Redesigning a minibinder for a Pseudoalteromonas antitoxin

The target was an MbcA/ParS/Xre antitoxin family protein from Pseudoalteromonas.

Target sequence: MSDNVLDIAKLGQFCVKYFGNIENFNGWLDTPVLLFNGEPPRRYMNSIRGRELIKQAVNKLKYSHTA

Starting minibinder: MEKYIEALFEAAEDPELARRMAERARRRSPRTYRRFSRDMRRFAELARKEDLSPEEQIEKGSLLGALLSILPEVYGGQ

Co-folded model of the target and the binder:
């Protein structure tokens, strides 16, 4: 069943809109981040709780990343 | 949004539909054409697999999300 992929797609649409393209999003997914205990966010993409944490992290970036 | 999801899965199995969508993206810009075409090609490959690894699930979902970000810009008014 593809429910996981559709849930990821909703998160992906939200994140790619912020990061600009999939390459930037993938780059961020592989970059260790302190919010995730120094781990790459990609580790959290396949669970409901992990995707909530990713959305919260990206929202923090959006709020704090005002130019 | 469900309409775009269904269209993208149809385009994964229908190269003519994918091409028409790509041509629509080109009217926006050459960059949008390249982004759509690259993402759509990879999405179609993953959409044809019956069993996806956890990494492939992330890639397929992320590509679908990226395509869903492109289509409203291309078709407008939706």
């Amino acid at each position: 069943m593809s429910d996981n992929v559709l849930d990821i797609a909703k998160l992906g649409q939200f994140c790619v809109k912020y990061f600009g393209n999939i390459e930037n999003f993938n780059g961020w997914l592989d970059t260790p981040v302190l919010l995730f205990n120094g781990e790459p966010p990609r580790r959290y993409m396949n669970s409901i709780r992990g995707r909530e944490l990713i959305k919260q992290a990206v929202n923090k970036l959006k709020y704090s990343h005002t130019a | 949004m469900e309409k775009y999801i269904e269209a993208l899965f149809e385009a994964a199995e229908d190269p003519e539909l994918a091409r028409r969508m790509a041509e629509r993206a080109r009217r926006r810009s050459p960059r949008t054409y390249r982004r759509f075409s690259r993402d759509m090609r990879r999405f179609a490959e993953l959409a044809r697999k019956e069993d996806l690894s956890p990494e492939e699930q992330i890639e397929k979902g992320s590509l679908l999300g990226a395509l869903l970000s492109i289509l409203p810009e291309v078709y407008g008014g939706q």

All structures and binding effects described here were predicted, and none was measured.

Step 1. With the swap S69L in helix 4 of the starting binder, predicted affinity rose. The serine had only grazed the target's Q13 and V16, whereas leucine lay against both and reached K17, while the binder's L68 gave up its packing and backbone hydrogen bond with Q13. Glutamine and lysine have nonpolar stems beneath their polar tips, and with V16 these probably made a good seat for leucine. This variant became the working design.

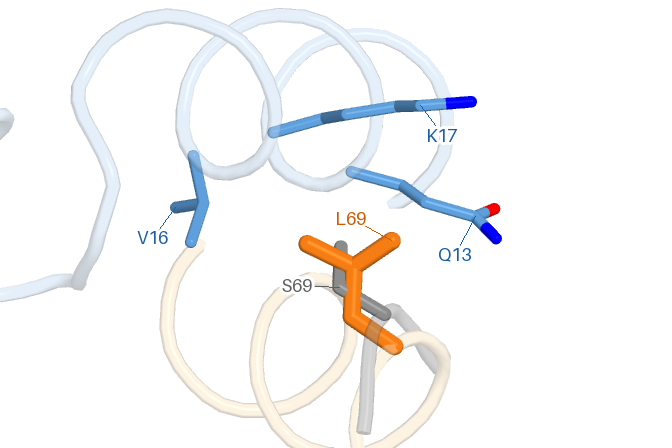
S69L beside target Q13, V16 and K17, with the old side chain in gray, the new one in orange and the target's residues in blue. The close-ups each come from a single predicted structure, whose polar contacts are dashed; the text follows the consensus of the predictions, so the two can differ.

Step 2. G65L, one turn earlier in the same helix, made predicted affinity fall sharply. Glycine had sat lightly against the target's A9, G12 and Q13. Leucine pressed on G12, Q13 and I22, and the binder's I5 and L64 gained contact with target L6, but binder S62, L63 and A66 lost their packing against target F25, I22 and V16, respectively. The added bulk probably wedged the helix out of its seat, and the swap was dropped.

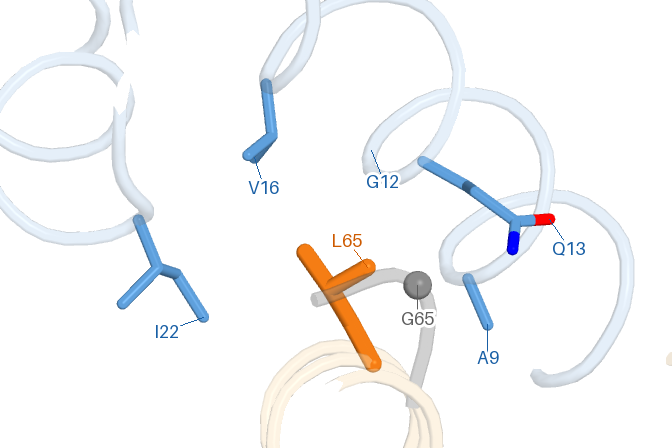
G65L with target A9, G12, Q13, V16 and I22.

Step 3. Predicted affinity decreased with S62M, also in helix 4. Serine had rested against the target's F25, and methionine kept that contact while extending to I22, L29 and M45. Such nonpolar neighbors would ordinarily suit methionine, but the binder's A66 came away from target V16, suggesting that the longer side chain fitted at the expense of nearby packing. The working design kept its serine.

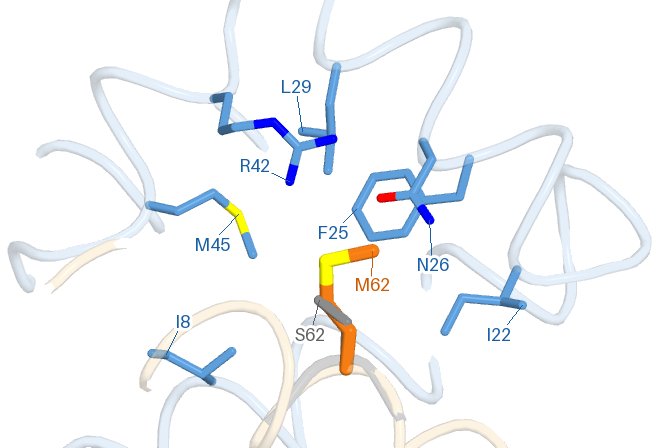
S62M among target residues including I22, F25, L29 and M45.

Step 4. F9V, in helix 1, was expected to enhance affinity. Phenylalanine had skimmed the target's L6, and valine made similarly faint contact with the target's M1. The binder's L64 now packed against that methionine, so removing the large ring may have let the target's N-terminus settle closer to helix 4. The swap was kept, giving a working design of S69L+F9V.

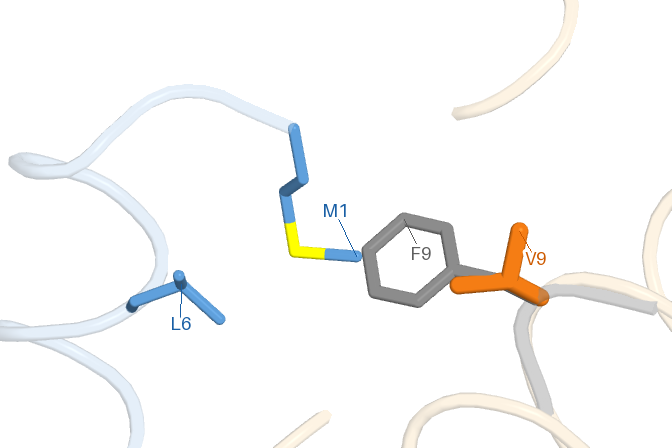
F9V near the target's M1 and L6.

Step 5. Q57E left predicted affinity essentially unchanged. At this position early in helix 4, glutamate did what glutamine had done, forming a hydrogen bond to the target's N4 and leaning on V5. The two side chains have nearly the same shape and both can accept a hydrogen bond, which may be why the added charge mattered little. Q57 stayed in the working design.

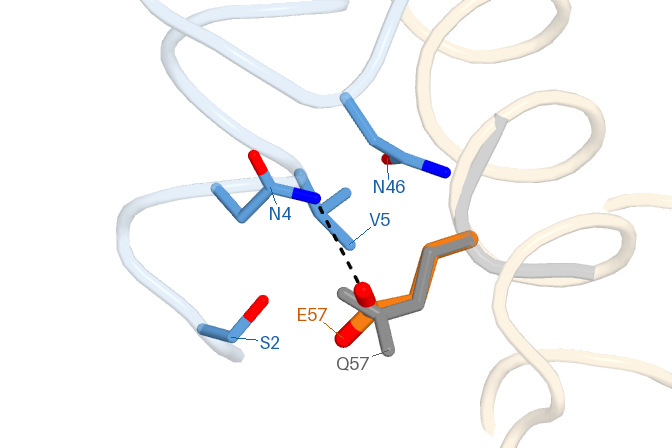
Q57E with target S2, N4, V5 and N46.

Step 6. S62M was tried again, now with F9V present, and predicted affinity fell. As before, methionine spread from the serine's partner, target F25, to I22, L29 and M45. This time the binder's A66 parted from both V16 and I22 of the target, and binder P54 lost its backbone hydrogen bond to target N46. Losses on either side of the swap suggested that the helix had shifted to make room. The swap was set aside.

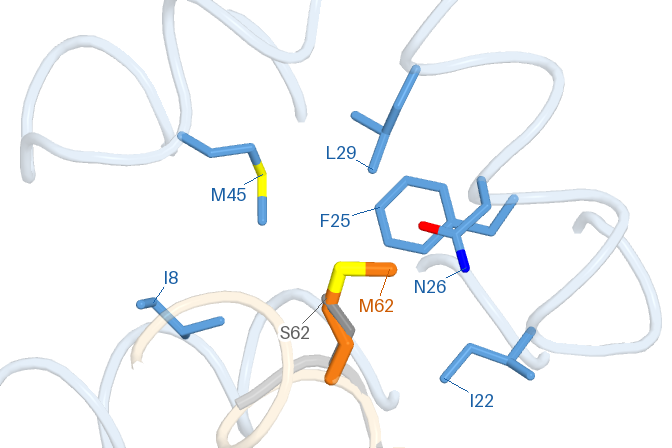
S62M with target I8, I22, F25, N26, L29 and M45.

Step 7. L64Y, in the middle of helix 4, was expected to reduce affinity greatly. Leucine had fitted against the target's M1 and A9. Tyrosine kept A9 but exchanged M1 for L6, and the binder's A66 lost its contact with target V16. A rigid ring with a polar hydroxyl may have been too large for the nonpolar space that leucine occupied. The working design retained L64.

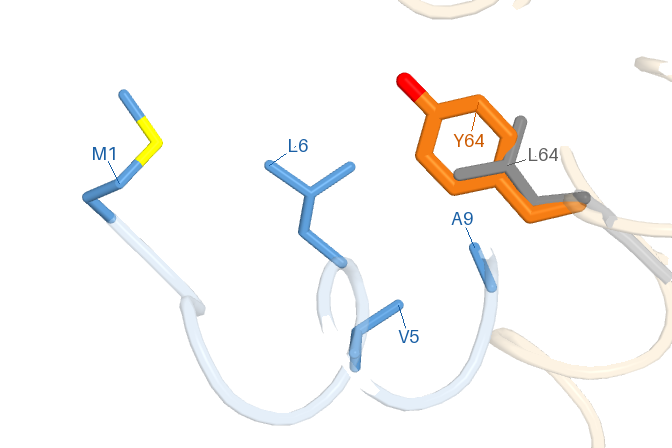
L64Y beside the target's M1, V5, L6 and A9.

Step 8. A steep fall in predicted affinity followed K60A. This helix 4 lysine had lain against the target's V5, and with alanine there the binder could not be placed reliably on the target. The lysine's long carbon stem may have supplied packing that a methyl group could not, although there were no dependable new contacts to confirm this. The swap was discarded.

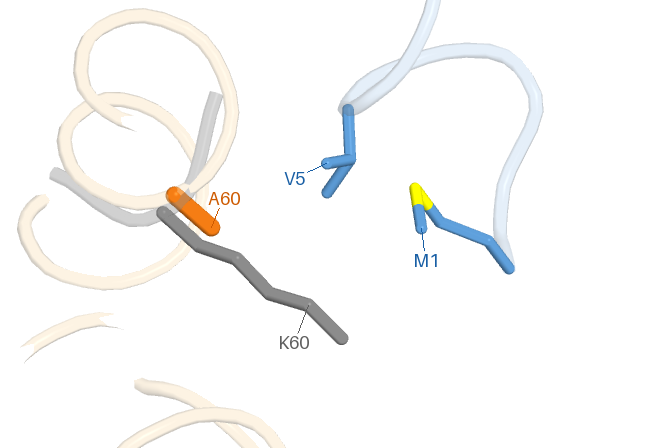
K60A laid onto the earlier design's pose, with target M1 and V5.

Step 9. With I58E, predicted affinity decreased greatly. Isoleucine, in helix 4, had nestled against the target's M45 and N46, while the glutamate variant gave no trustworthy model of the complex. Burying a carboxylate beside methionine means stripping away its water without offering an opposite charge in return, a plausible reason for the loss. I58 remained in place.

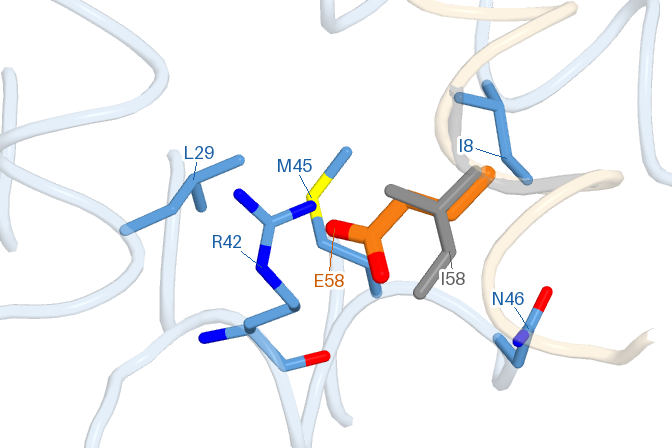
I58E overlaid on the earlier design's pose, with target I8, L29, R42, M45 and N46.

Step 10. K60L caused a large decrease in predicted affinity. Leucine touched the target's V5, as lysine had, and also I8, but the binder sat in a different pose, so this was no simple gain on the old interface. Since alanine had also fared badly, nonpolar character alone seemed insufficient here. Lysine's length, its charged tip or both may have favored the original arrangement, and it was retained.

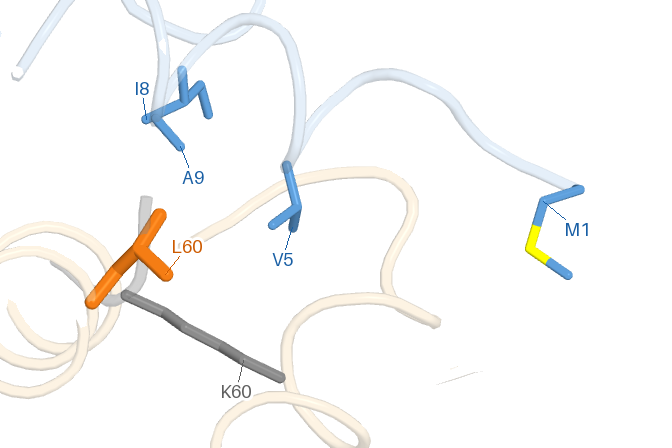
K60L with the target's M1, V5, I8 and A9.

Step 11. Predicted affinity fell steeply with A66K. The small alanine in helix 4 had been tucked against the target's V16 and I22, and the lysine variant had no convincing bound arrangement. A long, charged side chain probably found neither room nor enough water on this nonpolar patch. The working design kept A66.

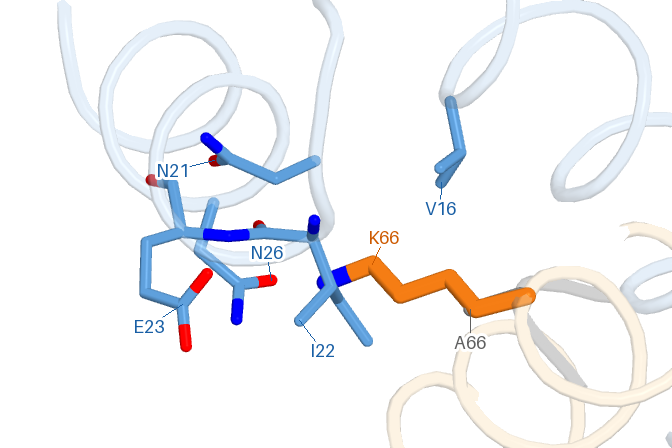
A66K superimposed on the earlier design's pose, near target V16, N21, I22, E23 and N26.

Step 12. P54L, at the beginning of helix 4, was expected to reduce affinity. The proline's backbone had formed a hydrogen bond with the target's N46, whereas leucine simply rested against that residue. Nonpolar contact with an asparagine was probably a poor trade for the bond, and proline, which is often favorable in the first turn of a helix, may also have held the backbone in position. The swap was not carried forward.

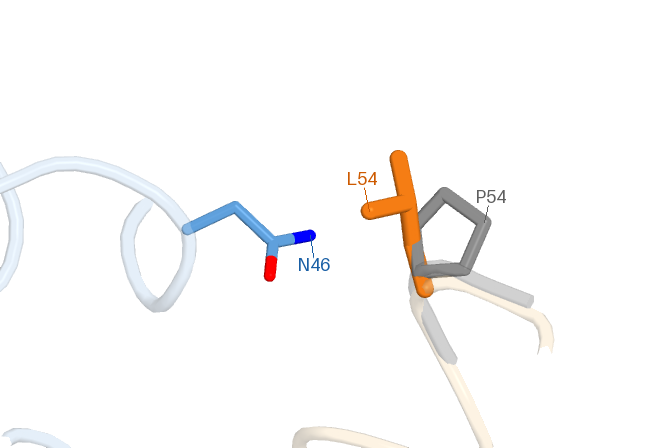
P54L next to target N46.

Step 13. G65L was repeated on the S69L+F9V working design, and predicted affinity decreased sharply. Where glycine had brushed the target's A9, G12 and Q13, leucine now left the binder without any reliable placement. The change in helix 1 had apparently done nothing to relieve the crowding inferred in step 2, and glycine stayed.

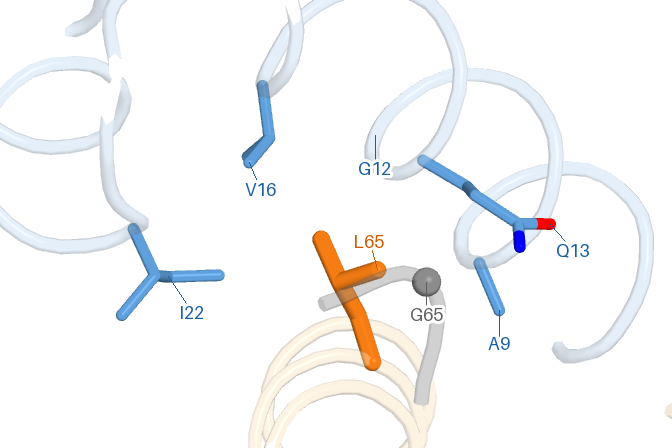
G65L placed on the earlier design's pose, with target A9, G12, Q13, V16 and I22.

Step 14. F43Q, in helix 3, brought a fall in predicted affinity. Phenylalanine had only just reached the target's M1, and glutamine made no consistent contact with the target. Elsewhere, binder V9 gained packing against target M1, as did binder L68 against target Q13, so the contacts did not explain the result. The ring may have helped hold the binder's own helices together, and F43 was kept.

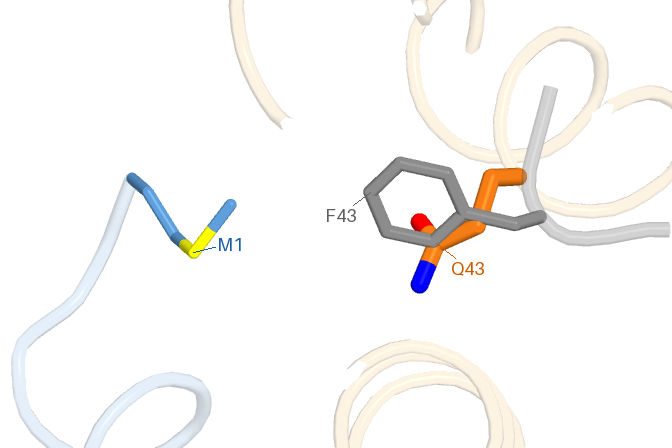
F43Q near the target's M1.

Step 15. G65F was expected to reduce affinity by a wide margin. The glycine's light contact with target A9, G12 and Q13 gave way to a complex too uncertain to interpret. Together with both leucine attempts, this suggested that position 65 lacked room for bulk, whether aliphatic or aromatic. Glycine lets helices approach closely, so it can matter while touching very little. The working design was unchanged.

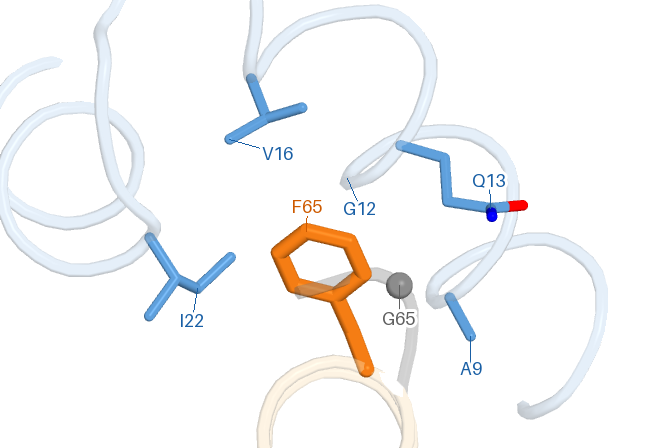
G65F laid over the earlier design's pose, with target A9, G12, Q13, V16 and I22.

Step 16. With G61A, predicted affinity fell sharply. This glycine, one turn before G65, had made glancing contact with the target's V5, I8 and A9. Alanine packed against V5 and I8, but binder Q57 lost its hydrogen bond to target N4 and its contact with V5, and binder P54 lost its bond to target N46. Even one methyl group seemed enough to lift the start of helix 4 away, and the swap was dropped.

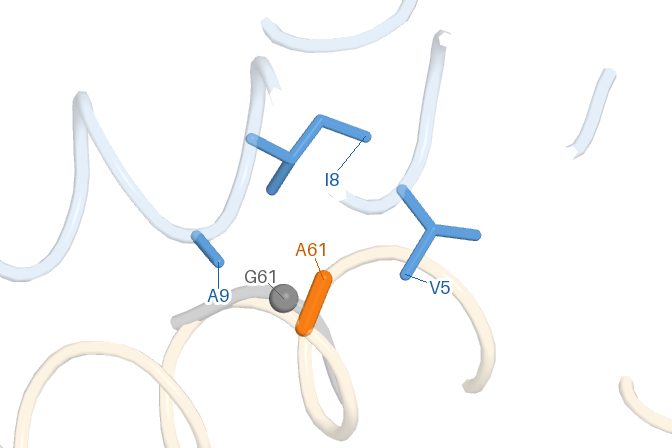
G61A beside target V5, I8 and A9.

Step 17. Predicted affinity increased with M1S, in the loop at the binder's N-terminus. Methionine had made marginal contact with the target's Q13, and serine had no lasting contact at all, so the interface offered no clear explanation. A small polar residue may simply have suited a chain end better than a long nonpolar one. The swap joined the working design.

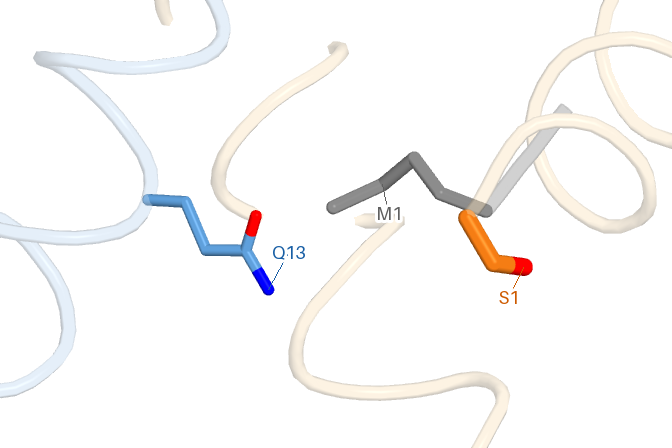
The binder's M1S swap with target Q13.

The best design overall was S69L+F9V+M1S, and its predicted affinity was far higher than that of the starting binder.

Final sequence: SEKYIEALVEAAEDPELARRMAERARRRSPRTYRRFSRDMRRFAELARKEDLSPEEQIEKGSLLGALLLILPEVYGGQ

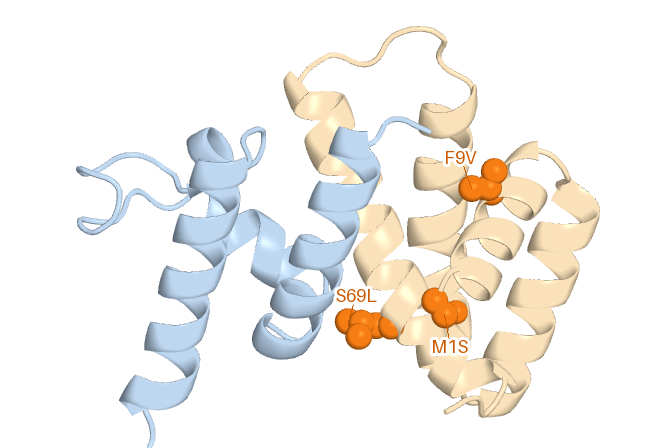
The whole final complex, with the target in pale blue, the binder in pale orange and the side chains that differ from the start as orange spheres.

In the confidently modelled final complex, helix 4 carried most of the interface. Its first turns made hydrogen bonds, from the P54 backbone to target N46 and from Q57 to target N4. Farther along, binder I58 met target M45 and N46, K60 met M1 and V5, S62 met F25, L63 met I22, L64 met M1 and A9, and A66 met V16 and I22. Outside that helix, binder I5 lay against target L6, and binder R38 formed a salt bridge with target E23. The binder's D39 sat near the like charge of E23, but no swap tested whether this mattered.

For this target, the predictions favored a helix that could lie close, with glycine at 61 and 65 and small side chains at 62 and 66. They also favored proline at 54, glutamine or glutamate at 57, lysine at 60, and aliphatic side chains at 58, 64 and 69, the last covering target Q13, V16 and K17. At the margins they preferred serine at 1, valine at 9 and phenylalanine at 43. They weighed against glutamate at 58, lysine at 66, alanine or leucine at 60, tyrosine at 64, and added bulk at 61, 62 or 65, where new local contacts came with the loss of others along the helix.